# A nanobody interface with ribosomal silencing factor RsfS

The target was ribosomal silencing factor RsfS from Cytophagia.

Target sequence: MKEKNQLVNSKKLSNIIAKSMKDKKAKEVSIINLEKIKNSICDYFVICSGNSGIQIDSIAENIEKKVFENTNEKPWKKEGEFNKEWLILDFVNVVAHIFLKEKRYHYNLDKLWGDGNNIIEK

Starting nanobody, numbered sequentially: QVQLQESGGGLVQPGGSLRLSCAASGSISNALILGWYRQDPGKGRELVALISSIGGTNYAGSVKGRFTISRDNAKNTVYLEMSSLKPEDTAVYYCNAVKSVSGYNVGEFWGQGTQVTVSS

All structures and effects described here came from computation, not from experiment.

## CDR2 and its neighbouring loops

The first variant carried Ser53Met in CDR2 of the starting nanobody, which could not be placed reliably on the target. Predicted binding was essentially unchanged. The placement stayed uncertain, and the starting design remained the incumbent, the best design so far.

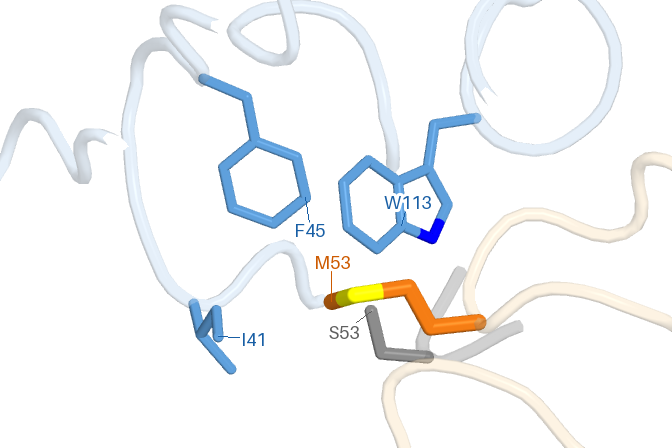
Ser53Met, with the old side chain in gray, the new one in orange, and target Ile41, Phe45 and Trp113 in blue. Here and below, any dashes link polar atoms that lie close in one sampled model; the text counts only contacts that most of the models share.

Ser53Arg/Ile54Leu/Thr57Pro/Ser100Asp altered CDR2 and CDR3 residues whose contacts were likewise unknown. Predicted binding was weaker, and no dependable structure was available to explain why.

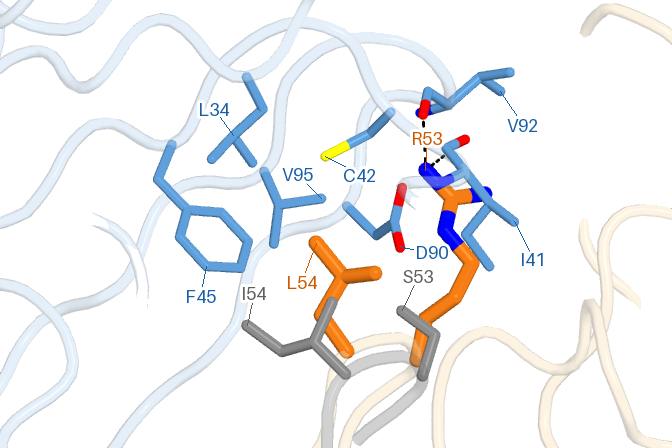
Ile54Leu and Ser53Arg near target Ile41, Phe45 and Asp90, with the old binder laid onto the new pose.

Leu32Phe/Ile33Leu/Gly56Ser/Tyr104Asn spanned all three loops, again at residues without established partners. This variant was expected to be a weaker binder. Its position was also unresolved, and no single edit could be blamed.

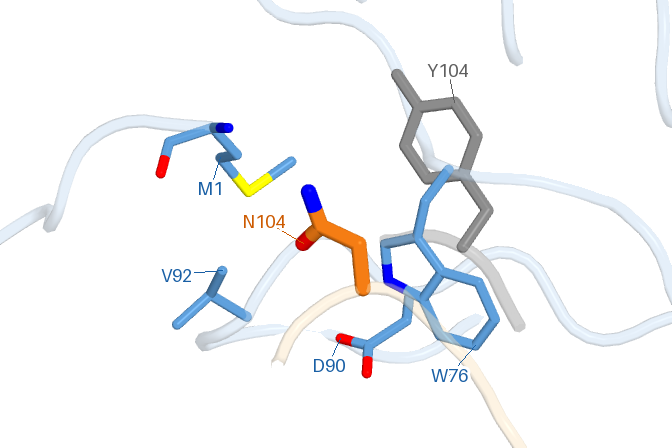
Tyr104Asn near target Trp76, Asp90 and Val92, with the old binder laid onto the new pose.

## The CDR3 tip and CDR1

Tyr104Phe removed the hydroxyl from a CDR3 ring whose contacts were undefined. Predicted binding was stronger, and the variant became the incumbent. The nanobody now adopted a well-defined pose, with Phe104 against target Trp76 and Lys77. A wholly nonpolar ring probably suited the indole and the lysine's aliphatic stem better than a polar side chain did.

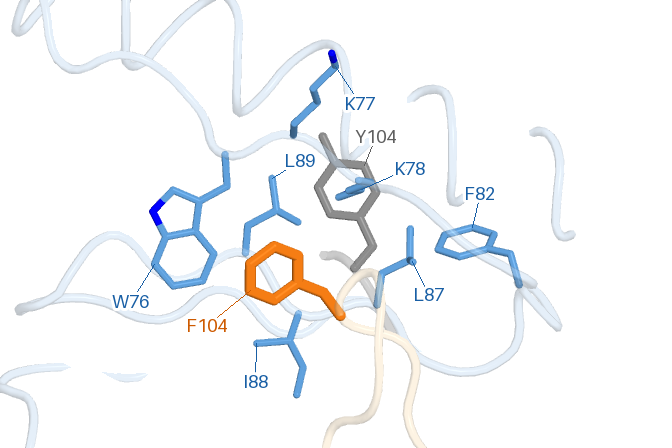
Tyr104Phe among target Trp76, Lys77, Phe82 and Leu89.

Ile33His replaced a CDR1 residue nestled among target Trp86, Tyr107, Leu112 and Trp113. The variant was expected to be a much weaker binder than the incumbent. It could no longer be placed reliably, which suggested that this hydrophobic patch tolerated a polar imidazole poorly.

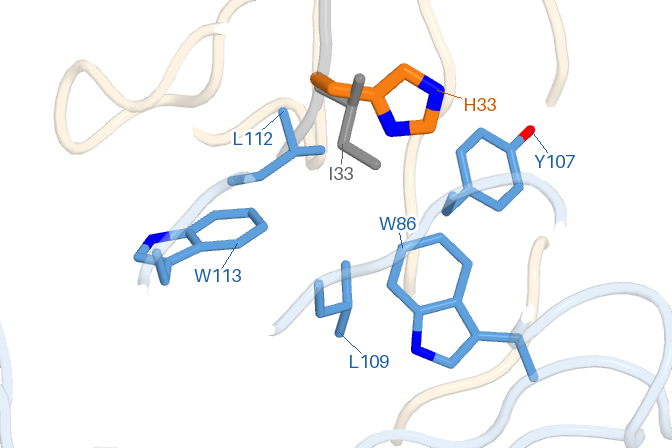
Ile33His laid onto the earlier pose, beside target Trp86, Tyr107, Leu112 and Trp113.

Ile54Leu/Gly56Tyr/Ser102Ile/Phe104Met changed CDR2 and CDR3 together. Ile54 had rested on target Ile37, Ser40 and Trp113, and Phe104 on target Trp76 and Lys77, while Gly56 and Ser102 only grazed target Leu112 and Glu79, respectively. Predicted binding was much weaker. The pose became uncertain, perhaps because two packed side chains were reshaped at once.

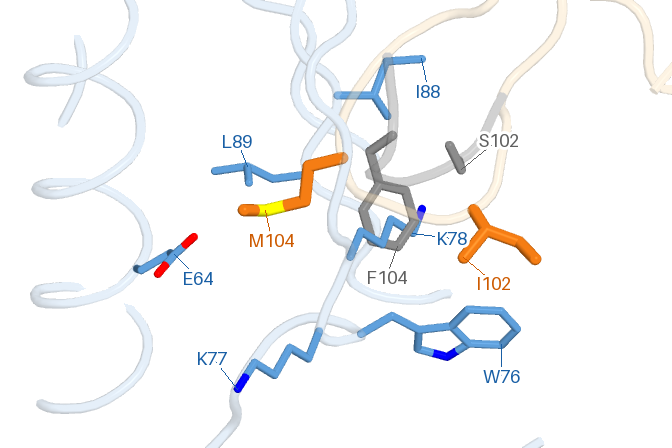
Phe104Met and Ser102Ile near target Trp76, Lys77 and Ile88.

## The surfaces around target Leu112 and Asp90

In Leu32Phe/Leu50Phe/Asn58Leu/Gly103Arg, the outgoing Leu32 had touched target Trp86, Leu50 had met target Tyr107 and Leu112, and Asn58 had met target Lys111. The binder's Gly103 had no stable partner. This variant was expected to be a much stronger binder, and all four edits were carried forward.

In a shifted pose, Phe50 lay against target His106, Tyr107 and Leu112, and Leu58 against target Tyr107, Asn108, Lys111 and Leu112. Arg103 formed a salt bridge with target Asp90 and hydrogen bonds to the target backbone at Ile41 and Val92, whereas the new Phe32 made no lasting contact. Fuller nonpolar coverage of the helical surface and the new charge pair may both have helped, although their contributions could not be separated.

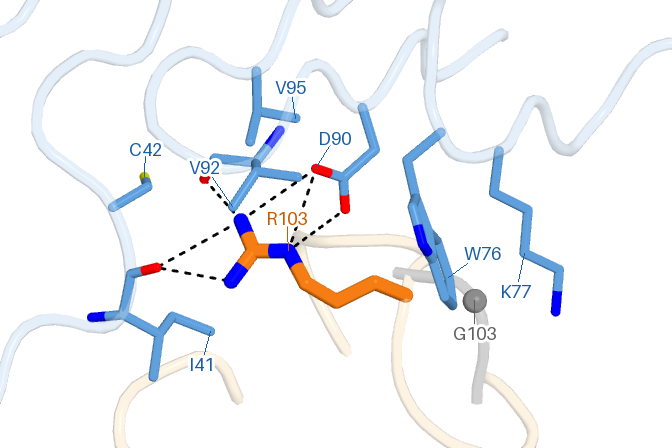
Gly103Arg near target Ile41, Trp76, Asp90 and Val92, with the old binder laid onto the new pose.

Ile54Leu, now made alone, moved the branch point of a side chain touching target Ile37 and Trp113. Predicted binding was much weaker. Leucine kept both partners, and the binder's Arg103 lost its packing against target Asp90. These contacts hardly explained so large an effect, though isoleucine's shape may have mattered.

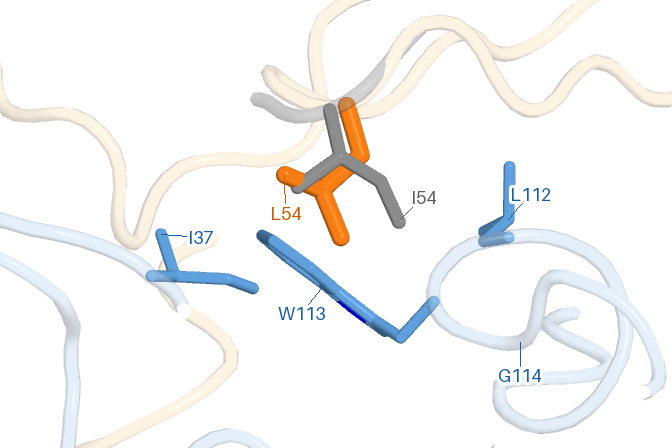
Ile54Leu beside target Ile37, Leu112 and Trp113.

## The flanks of CDR3

Lys99Met removed a positive charge that paired with target Glu79 but also lay close to target Lys77. Predicted binding was stronger, making this variant the incumbent. Met99 had no persistent target contact, but the pose shifted, bringing binder Asn30 onto target Ile41 and binder Phe32 onto target Ile41 and Phe45. Relief of repulsion and the resettling of CDR1 plausibly outweighed the lost salt bridge.

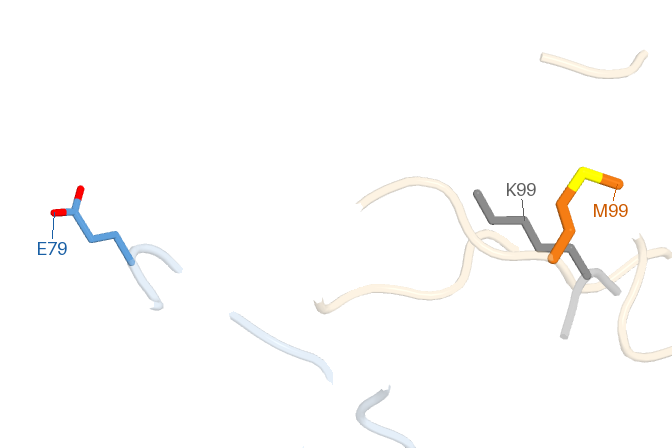
Lys99Met near target Glu79.

Val106Phe enlarged a residue lying on target Trp86 and Ile88. Predicted binding was comparable, so valine was retained. The ring additionally reached target Phe82, but the nanobody moved, and CDR1 exchanged contacts with target Ile41 and Ile88 for packing on Trp113. Gains and losses apparently cancelled.

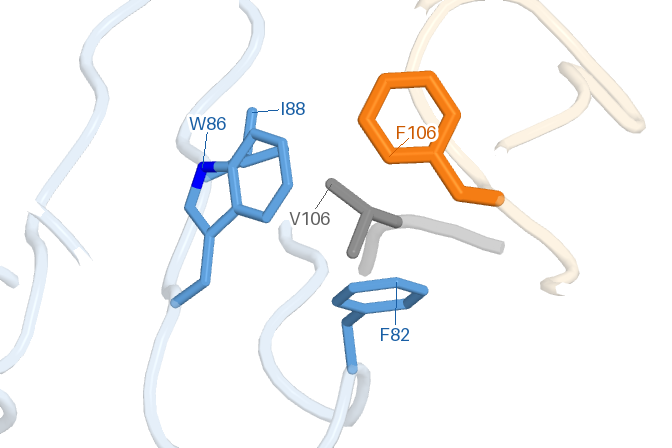
Val106Phe beside target Phe82, Trp86 and Ile88.

Asn105Phe replaced an amide that leaned on target Phe82. The variant was expected to be a weaker binder. Although the ring touched target Gly80, Phe82 and Leu87, binder Asn30 left target Ile41, and binder Phe32 left target Trp86 and Val95. The local gain seemed to come at the expense of CDR1.

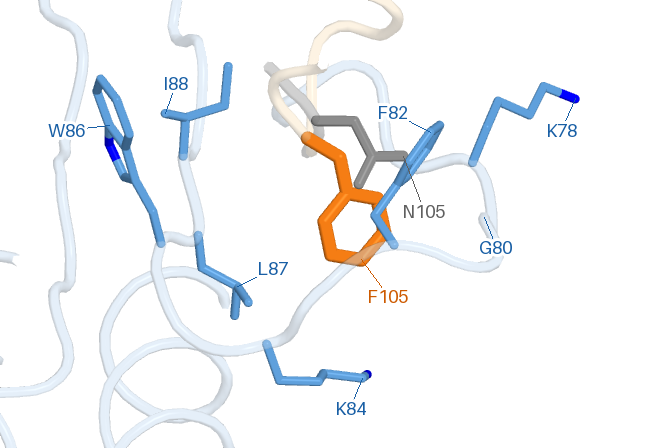
Asn105Phe among target Gly80, Phe82 and Leu87.

## CDR2 and the target's helical face

Phe50Leu/Ile54Gly/Leu58Phe/Asn105Arg came next. Phe50 had covered target His106, Tyr107 and Leu112; Ile54, target Ile37 and Trp113; Leu58, target Asn108, Lys111 and Leu112; and Asn105, target Phe82. Predicted binding was much weaker. No reliable pose emerged, and the loss of nonpolar bulk at binder positions 50 and 54 was only one possible cause.

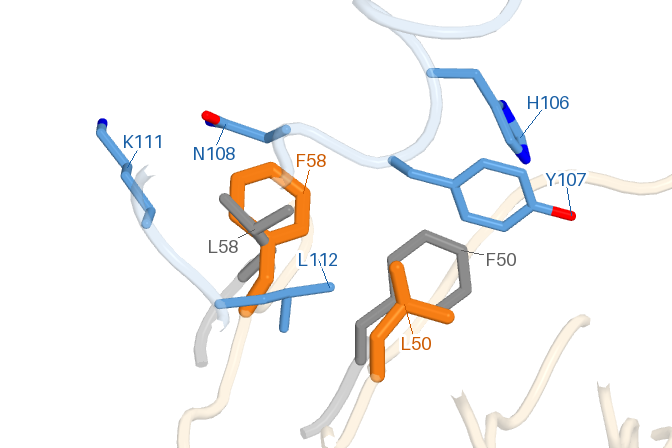
Leu58Phe and Phe50Leu near target His106, Tyr107, Lys111 and Leu112.

Phe50Lys put a flexible, charged chain in place of the ring covering target His106, Tyr107 and Leu112. The result was expected to be a much weaker binder. Lysine reached only target Leu112, and the hydrogen bonds from binder Tyr37 and Ser100 to target His106 and Asp90, respectively, disappeared. This face probably needed a broad, uncharged partner.

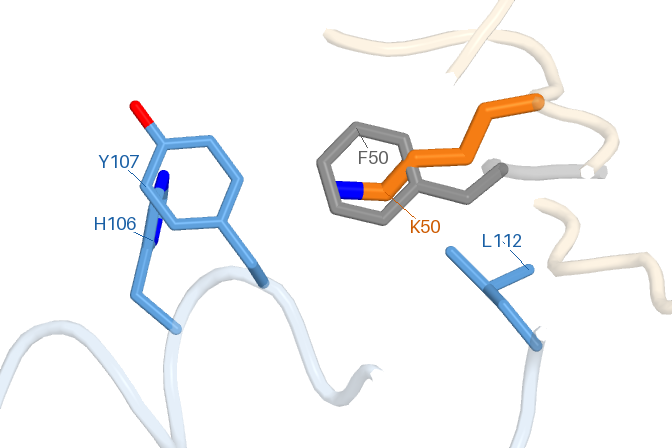
Phe50Lys beside target His106, Tyr107 and Leu112.

Ser53Val replaced a small polar residue resting on target Trp113. Predicted binding was again much weaker. Valine touched target Phe45 instead, while binder Ser52 and Ile33 lost their respective contacts with target Trp113 and Leu109. Branching close to the backbone may have displaced the loop. Methionine had been neutral here, but in a design without a settled pose.

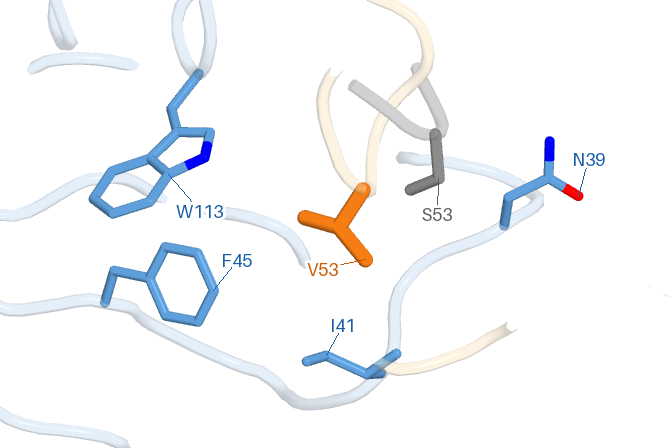
Ser53Val near target Ile41, Phe45 and Trp113.

## CDR1 and CDR3 over the target's strands

Phe32Leu/Ser53Arg/Val98Ile/Ser102Thr involved every loop. Phe32 had contacted target Ile41, Phe45, Trp86, Ile88, Val95 and His97. Ser53 had touched target Trp113, Val98 had met target Trp86, and Ser102 had brushed target Ile88 and Asp90. The variant was expected to be a weaker binder.

Leu32 kept its backbone hydrogen bond to target Trp113 but packed against only Trp86 and His97. Arg53 hydrogen-bonded to the backbone of target Asn39, Ile98 added target Tyr107, and the new Thr102 stayed peripheral. Reduced CDR1 packing may have outweighed the gains, although no edit was isolated.

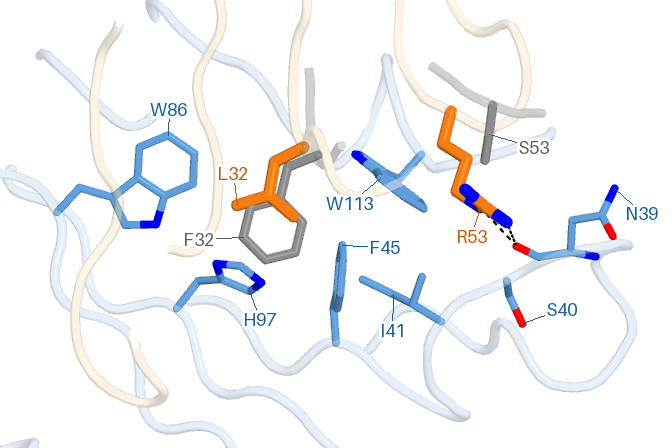
Phe32Leu and Ser53Arg among target Asn39, Ile41, Trp86, His97 and Trp113.

Ser102Asp added a negative charge where serine had only skimmed target Ile88 and Asp90. Predicted binding was much weaker. Aspartate kept just a faint contact with target Ile88, and binder Ser100 lost its hydrogen bond to target Asp90. Repulsion between the carboxylates was a likely cause.

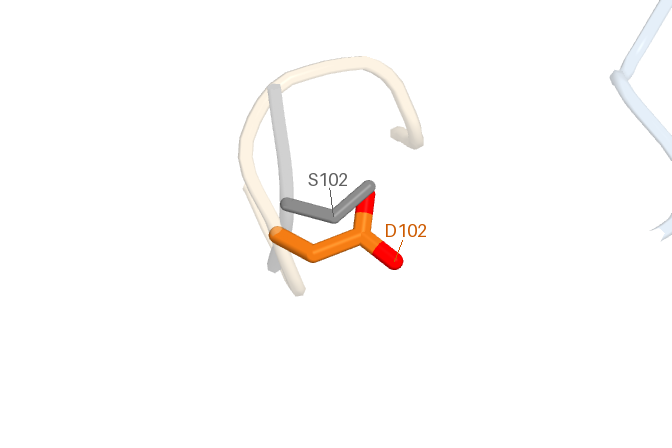
Ser102Asp, with no target residue close enough to be drawn.

Phe32Tyr added a hydroxyl to the ring seated among target Ile41, Phe45, Trp86, Ile88, Val95 and His97. Predicted binding was about the same, and the incumbent stood. Tyrosine kept most of these partners but lost target Ile88 and Val95. Binder Ser100 lost its bond to target Asp90, perhaps offset by a new one from binder Asn105 to the backbone of target Asn83.

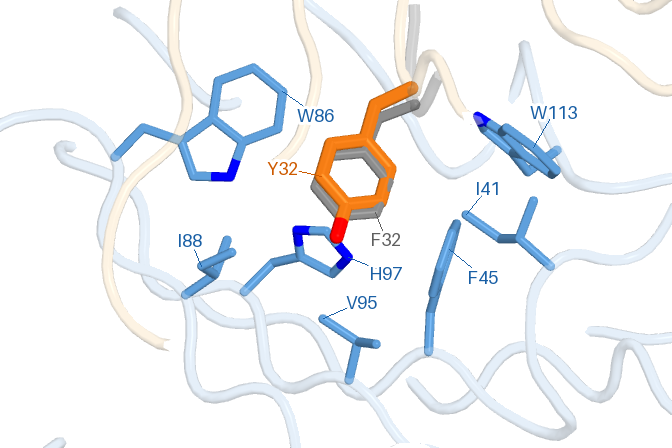
Phe32Tyr among target Ile41, Phe45, Trp86 and His97.

## The interface as a whole

The best design overall carried Leu32Phe/Leu50Phe/Asn58Leu/Lys99Met/Gly103Arg/Tyr104Phe and was expected to be a much stronger binder than the starting nanobody.

Final sequence: QVQLQESGGGLVQPGGSLRLSCAASGSISNAFILGWYRQDPGKGRELVAFISSIGGTLYAGSVKGRFTISRDNAKNTVYLEMSSLKPEDTAVYYCNAVMSVSRFNVGEFWGQGTQVTVSS

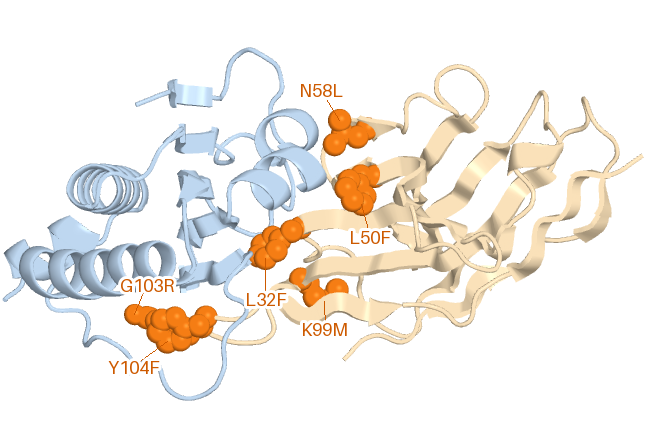
The final complex, with the target in pale blue, the binder in pale orange and side chains differing from the start as orange spheres.

The predictions favored a largely hydrophobic interface. In CDR1, this meant an aromatic ring at position 32 over the target's strands and isoleucine at 33 against target Trp86, Tyr107, Leu109 and Leu112. In CDR2, Phe50 and Leu58 covered the helical face, while a small serine at 53 and isoleucine at 54 met target Trp113. In CDR3, Phe104 packed around target Trp76 and Lys77, and binder residues 103 and 104 made backbone hydrogen bonds with target Asp90 and Ile88, respectively. The binder's Arg103, never tested alone, ultimately paired with target Glu64, and neutral methionine was preferred to lysine at binder position 99.

The predictions disfavored polar or charged replacements at binder positions 33 and 50, valine at 53, leucine at 54 and an acid at 102. Extra aromatic bulk at 105 or 106 brought no predicted benefit, apparently because what it gained locally was lost in CDR1 packing.